# Designing a nanobody against a LuxR family regulator

The target is a LuxR family regulatory protein from Streptomycetaceae, possibly a single domain of it.

Target sequence: MESLTPREREVLRCMVAGLGRKAVAERLFLSPHTVRTHMQNVLGKLGVHSTLAAVALARRAGVGPADPGTGPLGRDVVERGSQLAQ

Starting nanobody, numbered sequentially along the chain: QVQLQESGGGLVQAGGSLRLSCAASGSFSSIDSGGWYRQAPGKEREFVAGIDSDGNTDYADSVKGRFTISRDNAKNTVYLQMNSLKPEDTAVYYCAVRLGELDASTNRRRVKDTYWGQGTQVTVSS

Predicted complex (target, then binder):
């Protein structure tokens, strides 16, 4: 399995958070073309054929979702996946 | 409170250049990432350019090679240099940024929601 680039890993974390292609593009400030390319590369490198399969594989490998970034202004980001909590 | 101030728009002849600025002020530590979008009358808003926390950039195909996004972290400002302007670049340009905040209790950096500017008009005459 080929390793993911930093951009591809970020896309995978967004997919784990449940973001679709448009939401990923807006969150990461990427063109629709670039997001499509990153998602295809992620699926190929993970050896899977769907977003659902990629998310399942990522979760088993300990990849957490991207931080929540939508909602009212001023909402704090909650720490996730850490042994240490605030 | 966070405010975004866009500037640098206006009227320019085809082939000309403009530089847009988007300065963020208010309650935050830094700009994490940002981008520029545009909306022409009767059209949907479209992506123009983006820049991430590491400085990596991306561009819409229609502007690649002509527009350059950059950032100045000391001034909390994102820029869009627009060269070789064409009449089809006429639109209202919006900056958008995701902001970072240092949590004083943990000394950890957090990323907040995306903030949008009010827009600045760019008009390119033939």
């Amino acid at each position: 399995m080929e390793s993911l680039t930093p951009r591809e890993r970020e896309v995978l974390r967004c997919m784990v958070a449940g973001l679709g292609r448009k939401a990923v593009a807006e969150r990461l400030f990427l063109s629709p073309h670039t997001v499509r390319t990153h998602m295809q590369n992620v699926l190929g490198k993970l050896g899977v054929h769907s977003t659902l399969a990629a998310v399942a594989l990522a979760r088993r490998a300990g990849v957490g979702p991207a931080d929540p970034g939508t909602g009212p202004l001023g909402r704090d980001v909650v720490e996730r996946g850490s042994q240490l909590a605030q | 409170q966070v405010q975004l101030q866009e500037s640098g728009g206006g009227l320019v002849q085809a082939g000309g250049s403009l530089r847009l600025s988007c300065a963020a002020s208010g309650s935050f530590s830094s700009i994490d990432s940002g981008g520029w979008y545009r909306q022409a009358p009767g059209k949907e808003r479209e992506f123009v350019a983006g820049i991430d926390s590491d400085g990596n950039t991306d561009y819409a195909d229609s502007v690649k090679g002509r527009f350059t996004i950059s950032r100045d972290n000391a001034k909390n400002t994102v820029y869009l240099q627009m060269n070789s302007l064409k009449p089809e670049d006429t639109a209202v340009y919006y900056c958008a940024v995701r902001l970072g905040e240092l949590d004083a209790s943990t000394n950890r950096r957090r990323v907040k929601d995306t903030y949008w500017g009010q827009g600045t008009q760019v008009t390119v005459s033939s």

All structures and binding changes here are computed predictions, not laboratory measurements.

## Asp52→Thr + Arg108→Leu + Val111→Ile

Would you classify this design as affinity-enhancing, affinity-reducing or neutral? Affinity-reducing, by prediction, so the starting nanobody remains our working design.

In the binder's CDR2 loop, Asp52 forms a salt bridge with target Arg7, which threonine trades for a hydrogen bond. In CDR3, Leu108 packs against target Val77, where arginine only grazes Glu79, and Ile111 brushes target Gly69 and Thr70 instead of Pro68. With three mutations and a shifted pose, we cannot single out a cause.

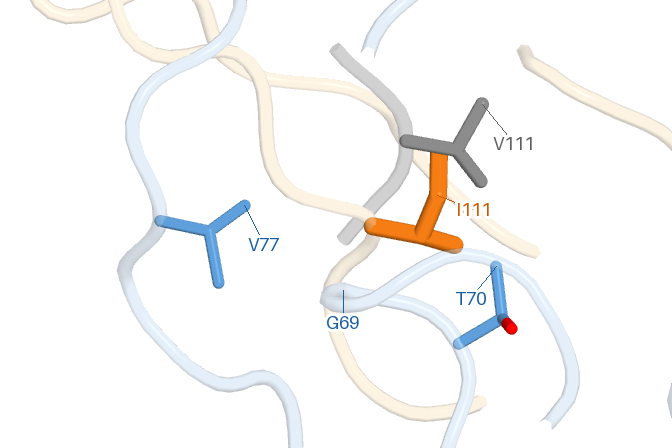
Val111→Ile with target Gly69, Thr70 and Val77; in close-ups the old side chain is gray, the new one orange and target residues blue. In every panel, a dashed line is a polar contact in that particular model; only those that persist from model to model count as bonds in the text.

## Asn56→Glu + Val111→Ile

Is this design predicted to bind worse than the working design? No, it is about equivalent, and we keep neither mutation.

Binder position 56, in CDR2, makes no lasting contact as either residue. The pose moves, and Ile111 gives up valine's faint touch on target Pro68. Little is gained or lost, which fits the result.

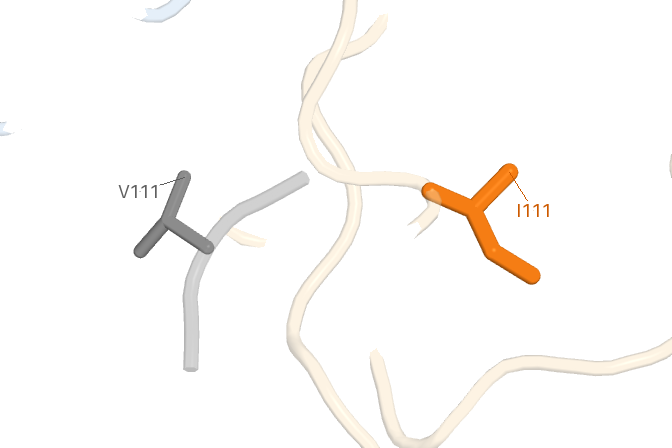
Val111→Ile, with the old binder laid onto the new pose and no target residue near enough to draw.

## Gly50→Gln + Thr106→Ser

Say we engineer in this pair: gain, loss or no real change? A large predicted loss, with no reliable pose to inspect.

In the working design, Gly50 of CDR2 lies just within reach of target Phe29, while Thr106 of CDR3 has no stable contact. Glycine has no side chain, so glutamine may crowd the aromatic ring, though the pair does not isolate that effect.

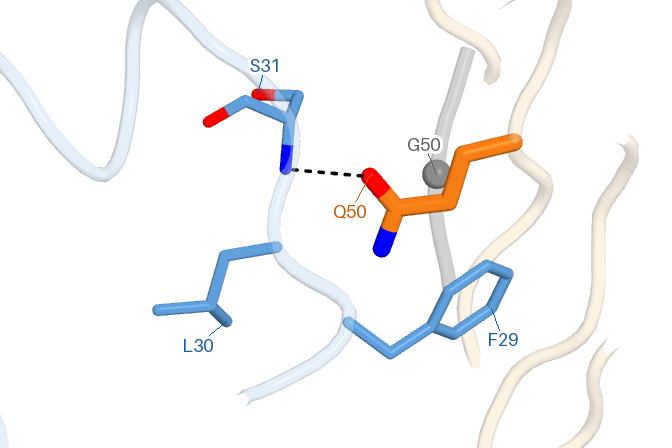
Gly50→Gln with target Phe29, Leu30 and Ser31.

## Gly34→Leu + Asp113→Arg

If we make these two mutations, do we lose affinity? Yes, predicted affinity falls sharply, and the binder cannot be placed with confidence.

Gly34, in CDR1, is another binder glycine bordering target Phe29. Asp113, in CDR3, rests against target Thr70 and hydrogen-bonds to its backbone. Leucine might be too bulky, or arginine might disrupt that bond; either could contribute.

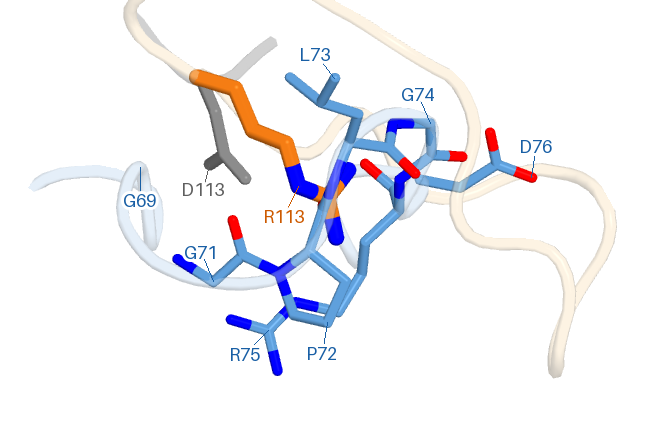
Asp113→Arg laid onto the earlier pose, with target Gly69 and the stretch from Gly71 to Asp76.

## Ser33→Leu + Arg98→Leu

How would you classify this pair: enhancing, reducing or neutral? It is predicted to reduce affinity.

Both binder residues originally pack against target Phe29, and Arg98, in CDR3, also lies along target Arg27 despite their like charges. In the shifted pose, Leu33 of CDR1 adds target Leu28 and Pro72, and binder Val111 meets target Thr70. Leu98, however, only skims target Phe29 and Pro72. Arginine's packing may be worth more than its charge repulsion costs.

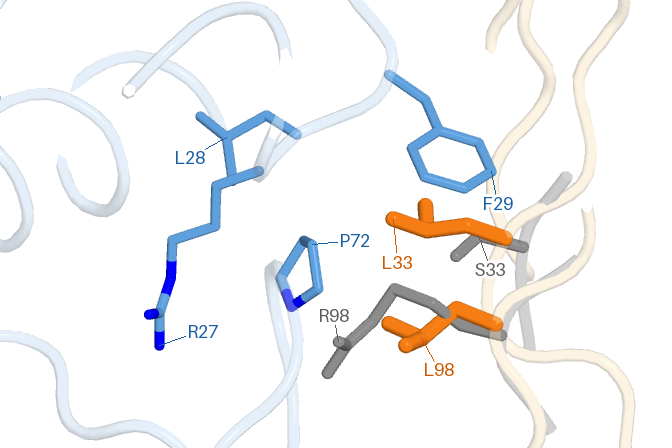
Arg98→Leu and Ser33→Leu with target Arg27, Leu28, Phe29 and Pro72, the old binder laid onto the new pose.

## Ser33→Ile + Thr106→Gln

Is this design worse at binding than the working design? Yes, the prediction is worse.

Ile33 reaches target Leu28 as well as Phe29, while binder position 106 still has no settled contact. As the pose moves, binder Arg98 leaves target Arg27 and Phe29 for a salt bridge with Glu10. A larger residue at 33 may unseat its neighbours, so added hydrophobic contact need not help.

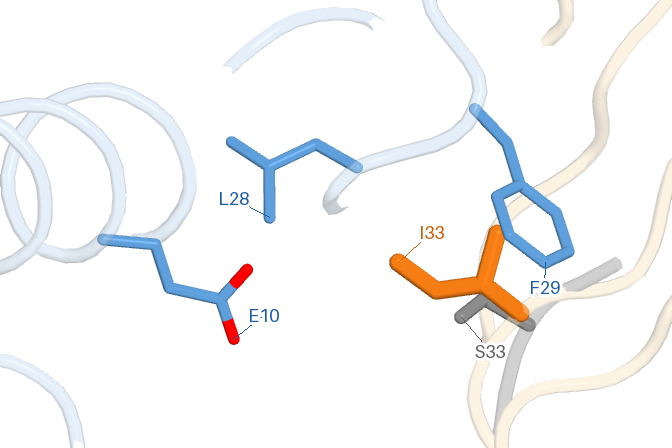
Ser33→Ile with target Glu10, Leu28 and Phe29, the old binder laid onto the new pose.

## Asp54→Arg + Asn56→Glu + Arg110→Val

Suppose we introduce these three: gain, loss or no real change? A predicted gain, and this becomes the working design.

Neither Asp54 nor Asn56, both in CDR2, holds a contact beforehand. Now Arg54 forms a salt bridge with target Glu10, although it lies near the like-charged Arg7, which binder Glu56 lightly touches. In CDR3, Val110 packs against target Thr70, replacing arginine's salt bridge to Asp76. The pose shift also brings binder Asp52 near target Glu10.

Since Asn56→Glu appeared in a neutral design earlier, the new charge pair or the valine packing seems the likelier source, but neither is tested alone.

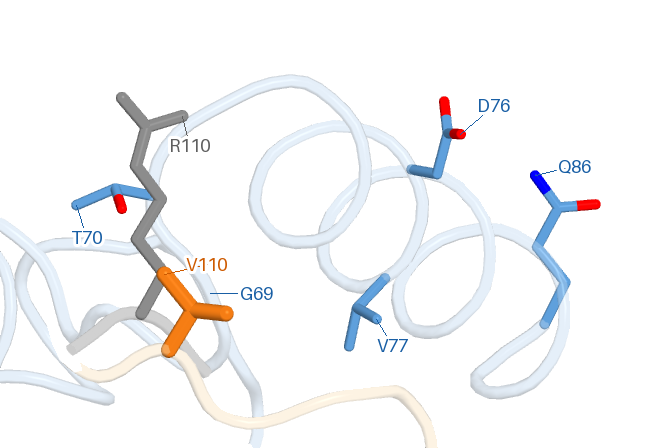
Arg110→Val with target Gly69, Thr70, Asp76, Val77 and Gln86.

## Gly50→Ala + Val97→Gly + Arg98→Lys

Do we lose affinity with these three mutations? Yes, the predicted drop is large, and no dependable pose emerges.

All three binder positions border target Phe29: Gly50 and Val97 lightly, Arg98 closely. Alanine adds a methyl group where room may be scarce, glycine may loosen the base of CDR3, and lysine keeps arginine's charge without its flat tip. Small changes here may add up.

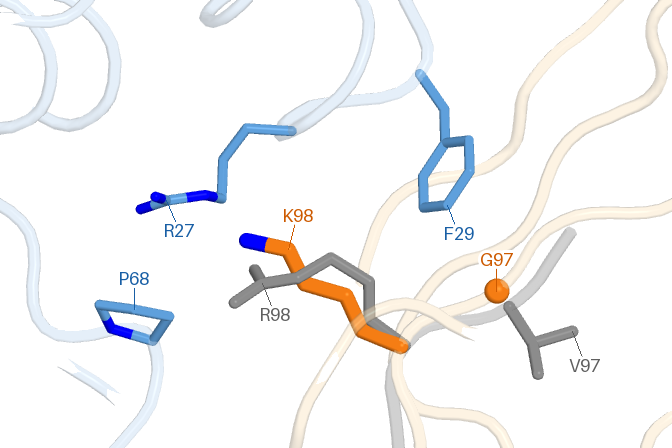
Arg98→Lys and Val97→Gly laid onto the earlier pose, with target Arg27, Phe29 and Pro68.

## Glu101→Arg + Ser105→Arg

Is this design enhancing, reducing or neutral? Roughly neutral in the prediction, so the working design stands.

Neither CDR3 position engages the target steadily, before or after. The pose shifts, and binder Arg54 loses its salt bridge to target Glu10, while binder Asp52 escapes that same glutamate's like charge. These effects may cancel, or the bridge may not be essential.

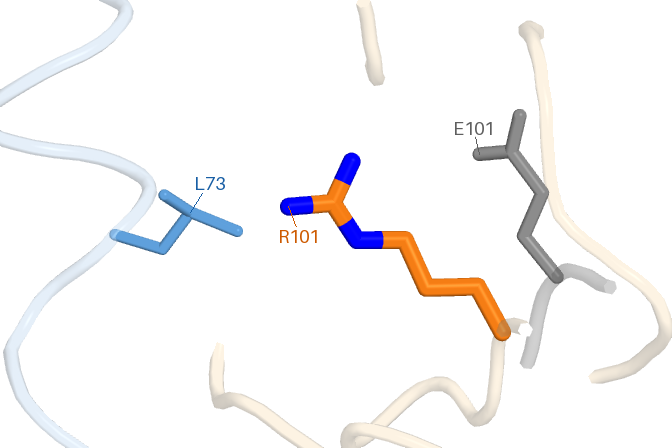
Glu101→Arg with target Leu73.

## Ile51→Gln + Asp52→Glu + Lys112→Ser

Should we expect this design to bind worse than the working design? Yes, it is predicted to be weaker.

Glu52 preserves aspartate's packing and salt bridge with target Arg7. Gln51 in CDR2 newly grazes target Phe29, and Ser112 in CDR3 grazes target Gly69 and Thr70. The pose moves, but these contacts do not explain the loss.

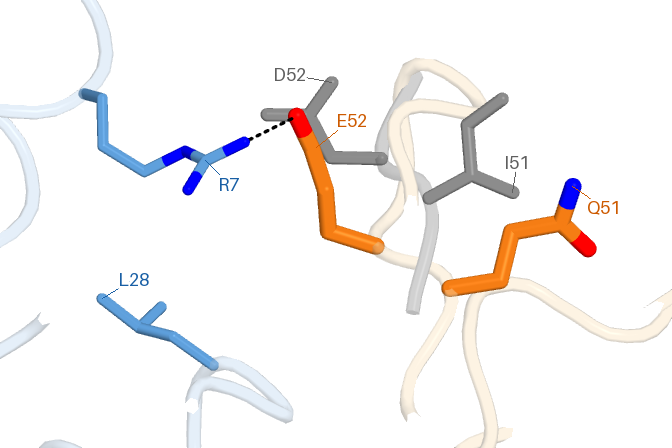
Asp52→Glu and Ile51→Gln with target Arg7 and Leu28.

## Ser33→Tyr + Gly35→Phe + Asp113→Ser

Say we build this trio into the binder: gain, loss or no real change? A heavy predicted loss, without a trustworthy pose.

Binder Asp113 has no lasting contact in the current working design. Ser33 and Gly35, both in CDR1, sit beside target Phe29. Two new aromatic rings could plausibly fill the space that the target's own ring needs.

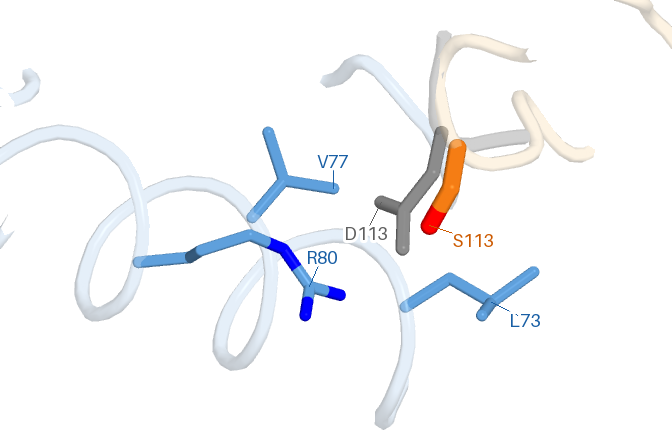
Asp113→Ser laid onto the earlier pose, with target Leu73, Val77 and Arg80.

## Ile51→Leu + Asp52→Asn + Arg98→His

If we make these mutations, does affinity suffer? Yes, predicted affinity falls.

In a shifted pose, Leu51 just reaches target Phe29, and Asn52 retains only a light touch on target Arg7, without the salt bridge. His98 still packs against target Phe29, but hydrogen-bonds to the Arg27 backbone instead of packing along that residue. Again arginine's reach may be missed, though the other mutations cloud the comparison.

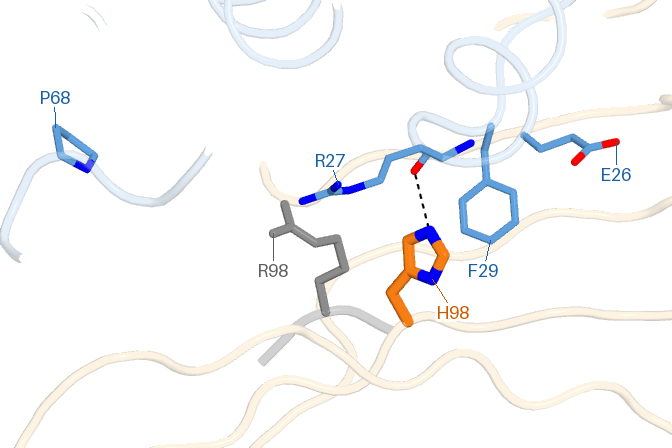
Arg98→His with target Glu26, Arg27, Phe29 and Pro68.

## Arg109→Leu + Lys112→Leu

Where does this pair belong: enhancing, reducing or neutral? Its predicted effect is about neutral, and it is not carried forward.

Both CDR3 positions start without stable contacts. Leu109 now skims target Val78 and Arg80, and Leu112 packs against target Arg75. As the pose changes, binder Arg98 forms a salt bridge with target Asp76, binder Val111 meets target Val78, and binder Asp113 meets target Gly71. These partners lie in the target's glycine-rich tail, which may be too flexible to reward extra contact.

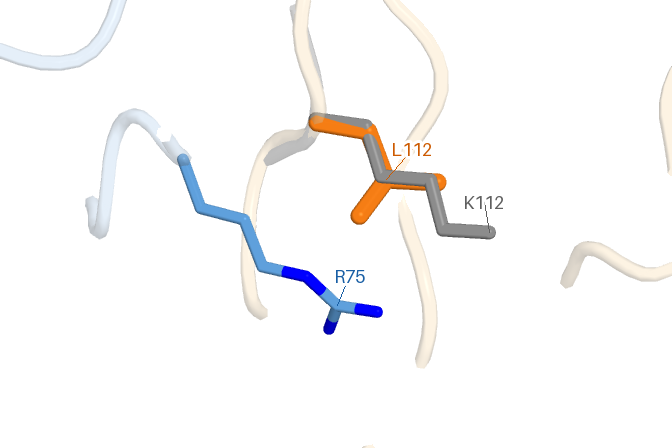
Lys112→Leu with target Arg75, the old binder laid onto the new pose.

## Asp58→Glu + Arg108→Ser + Arg110's replacement, Val110→Thr

Is this design a poorer binder than the working design? Yes, much poorer by prediction, and its pose is uncertain.

Binder Asp58, at the end of CDR2, packs against target Leu30 and Thr34 and hydrogen-bonds to Thr34 and to both the backbone and side chain of Ser31. Glutamate keeps the charge, but its extra carbon could misalign that network. Binder Arg108 has no steady partner to lose, while Thr110 adds polarity where valine rests on target Thr70, so it may share the blame.

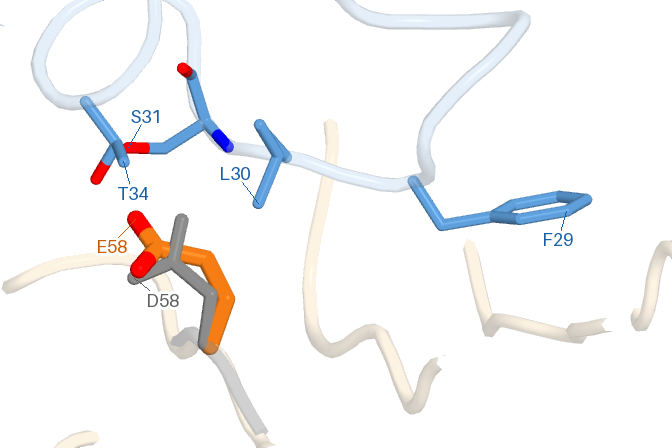
Asp58→Glu laid onto the earlier pose, with target Phe29, Leu30, Ser31 and Thr34.

## Ser33→Phe + Asp113→Tyr

Imagine adding these two aromatic residues: gain, loss or no real change? A predicted loss.

Phe33 packs against target Leu28 as well as Phe29, and Tyr113 finds target Arg80 where aspartate has no partner. Yet the pose shifts, and every design that enlarges binder Ser33 has fared worse, suggesting that a small residue fits best.

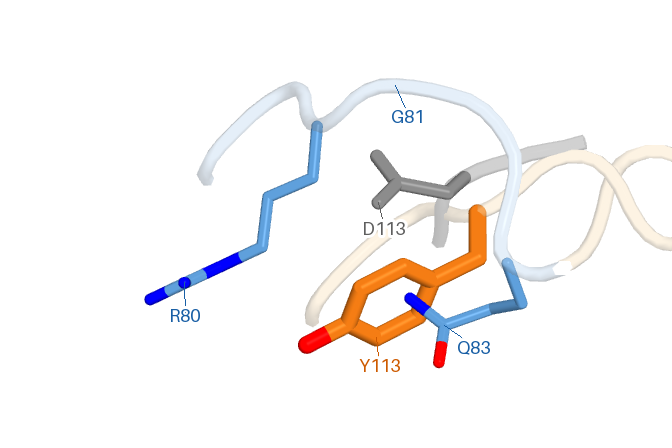
Asp113→Tyr with target Arg80, Gly81 and Gln83, the old binder laid onto the new pose.

## Ser29→Ile + Asp52→Ser

If we make this pair, do we lose affinity? No, we are predicted to gain it, and this becomes the working design.

Binder position 29, in CDR1, has no steady contact as either residue. Ser52 gives up aspartate's salt bridge and only brushes target Arg7, but it also removes a negative charge near target Glu10. In the adjusted pose, binder Glu56 packs against target Arg7 and takes over the salt bridge, although it too approaches Glu10.

Perhaps the small serine makes room for this handover. Removing the charge is not enough in itself, since the threonine and asparagine designs both fared worse, and Ile29 may contribute indirectly.

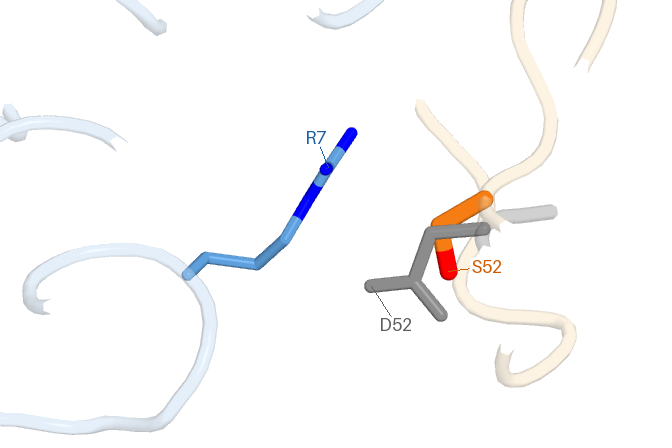
Asp52→Ser with target Arg7.

## Asp58→Ile + Arg98→Phe

Would you call this design enhancing, reducing or neutral? Strongly affinity-reducing in the prediction, with no credible pose, so the working design stays.

Isoleucine cannot make binder Asp58's hydrogen bonds to target Ser31 and Thr34. Phenylalanine replaces the long, flexible Arg98 with a rigid ring beside target Arg27 and Phe29. Either change could undermine the interface.

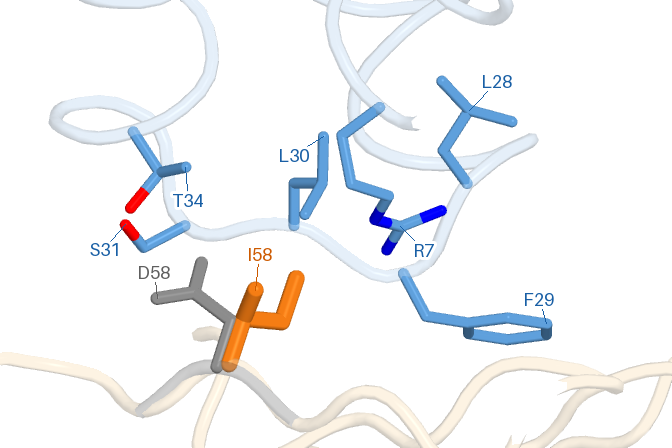
Asp58→Ile laid onto the earlier pose, with target Arg7, Leu28, Phe29, Leu30, Ser31 and Thr34.

## What this target wants from a binder

The best design carries Ser29→Ile + Asp52→Ser + Asp54→Arg + Asn56→Glu + Arg110→Val. It is predicted to bind far better than the starting nanobody, with moderate confidence in its modelled interface.

Final sequence: QVQLQESGGGLVQAGGSLRLSCAASGSFISIDSGGWYRQAPGKEREFVAGISSRGETDYADSVKGRFTISRDNAKNTVYLQMNSLKPEDTAVYYCAVRLGELDASTNRRVVKDTYWGQGTQVTVSS

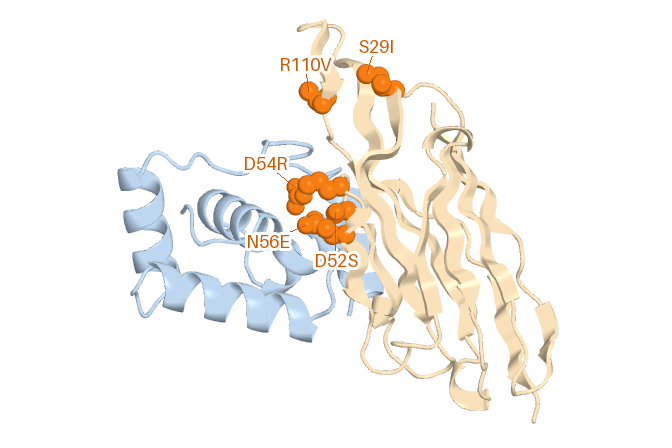
The final complex, with the target pale blue, the binder pale orange and side chains that differ from the start as orange spheres.

The predictions favor a snug seat for target Phe29, built from binder Ser33, Ala96, Arg98 and the framework aromatics Tyr37 and Phe47. They also favor aspartate at binder position 58, hydrogen-bonding to target Ser31 and Thr34. Every design that replaces Asp58 or Arg98 does worse, though always alongside other mutations.

At the target's Arg7 and Glu10, the favored arrangement is complementary charge: binder Glu56 pairs with the arginine and binder Arg54 with the glutamate, with a small serine at 52. Binder Arg54 also packs against target Pro6, and binder Lys112 makes a backbone hydrogen bond with target Thr70.

The predictions argue against enlarging binder Ser33 or the glycines at 34, 35 and 50, and against assuming that glutamate can stand in for Asp58 or lysine for Arg98. Extra contacts with the target's tail offer no dependable gain, so preserve the fit around target Phe29 and Ser31 and tune the charges beside it.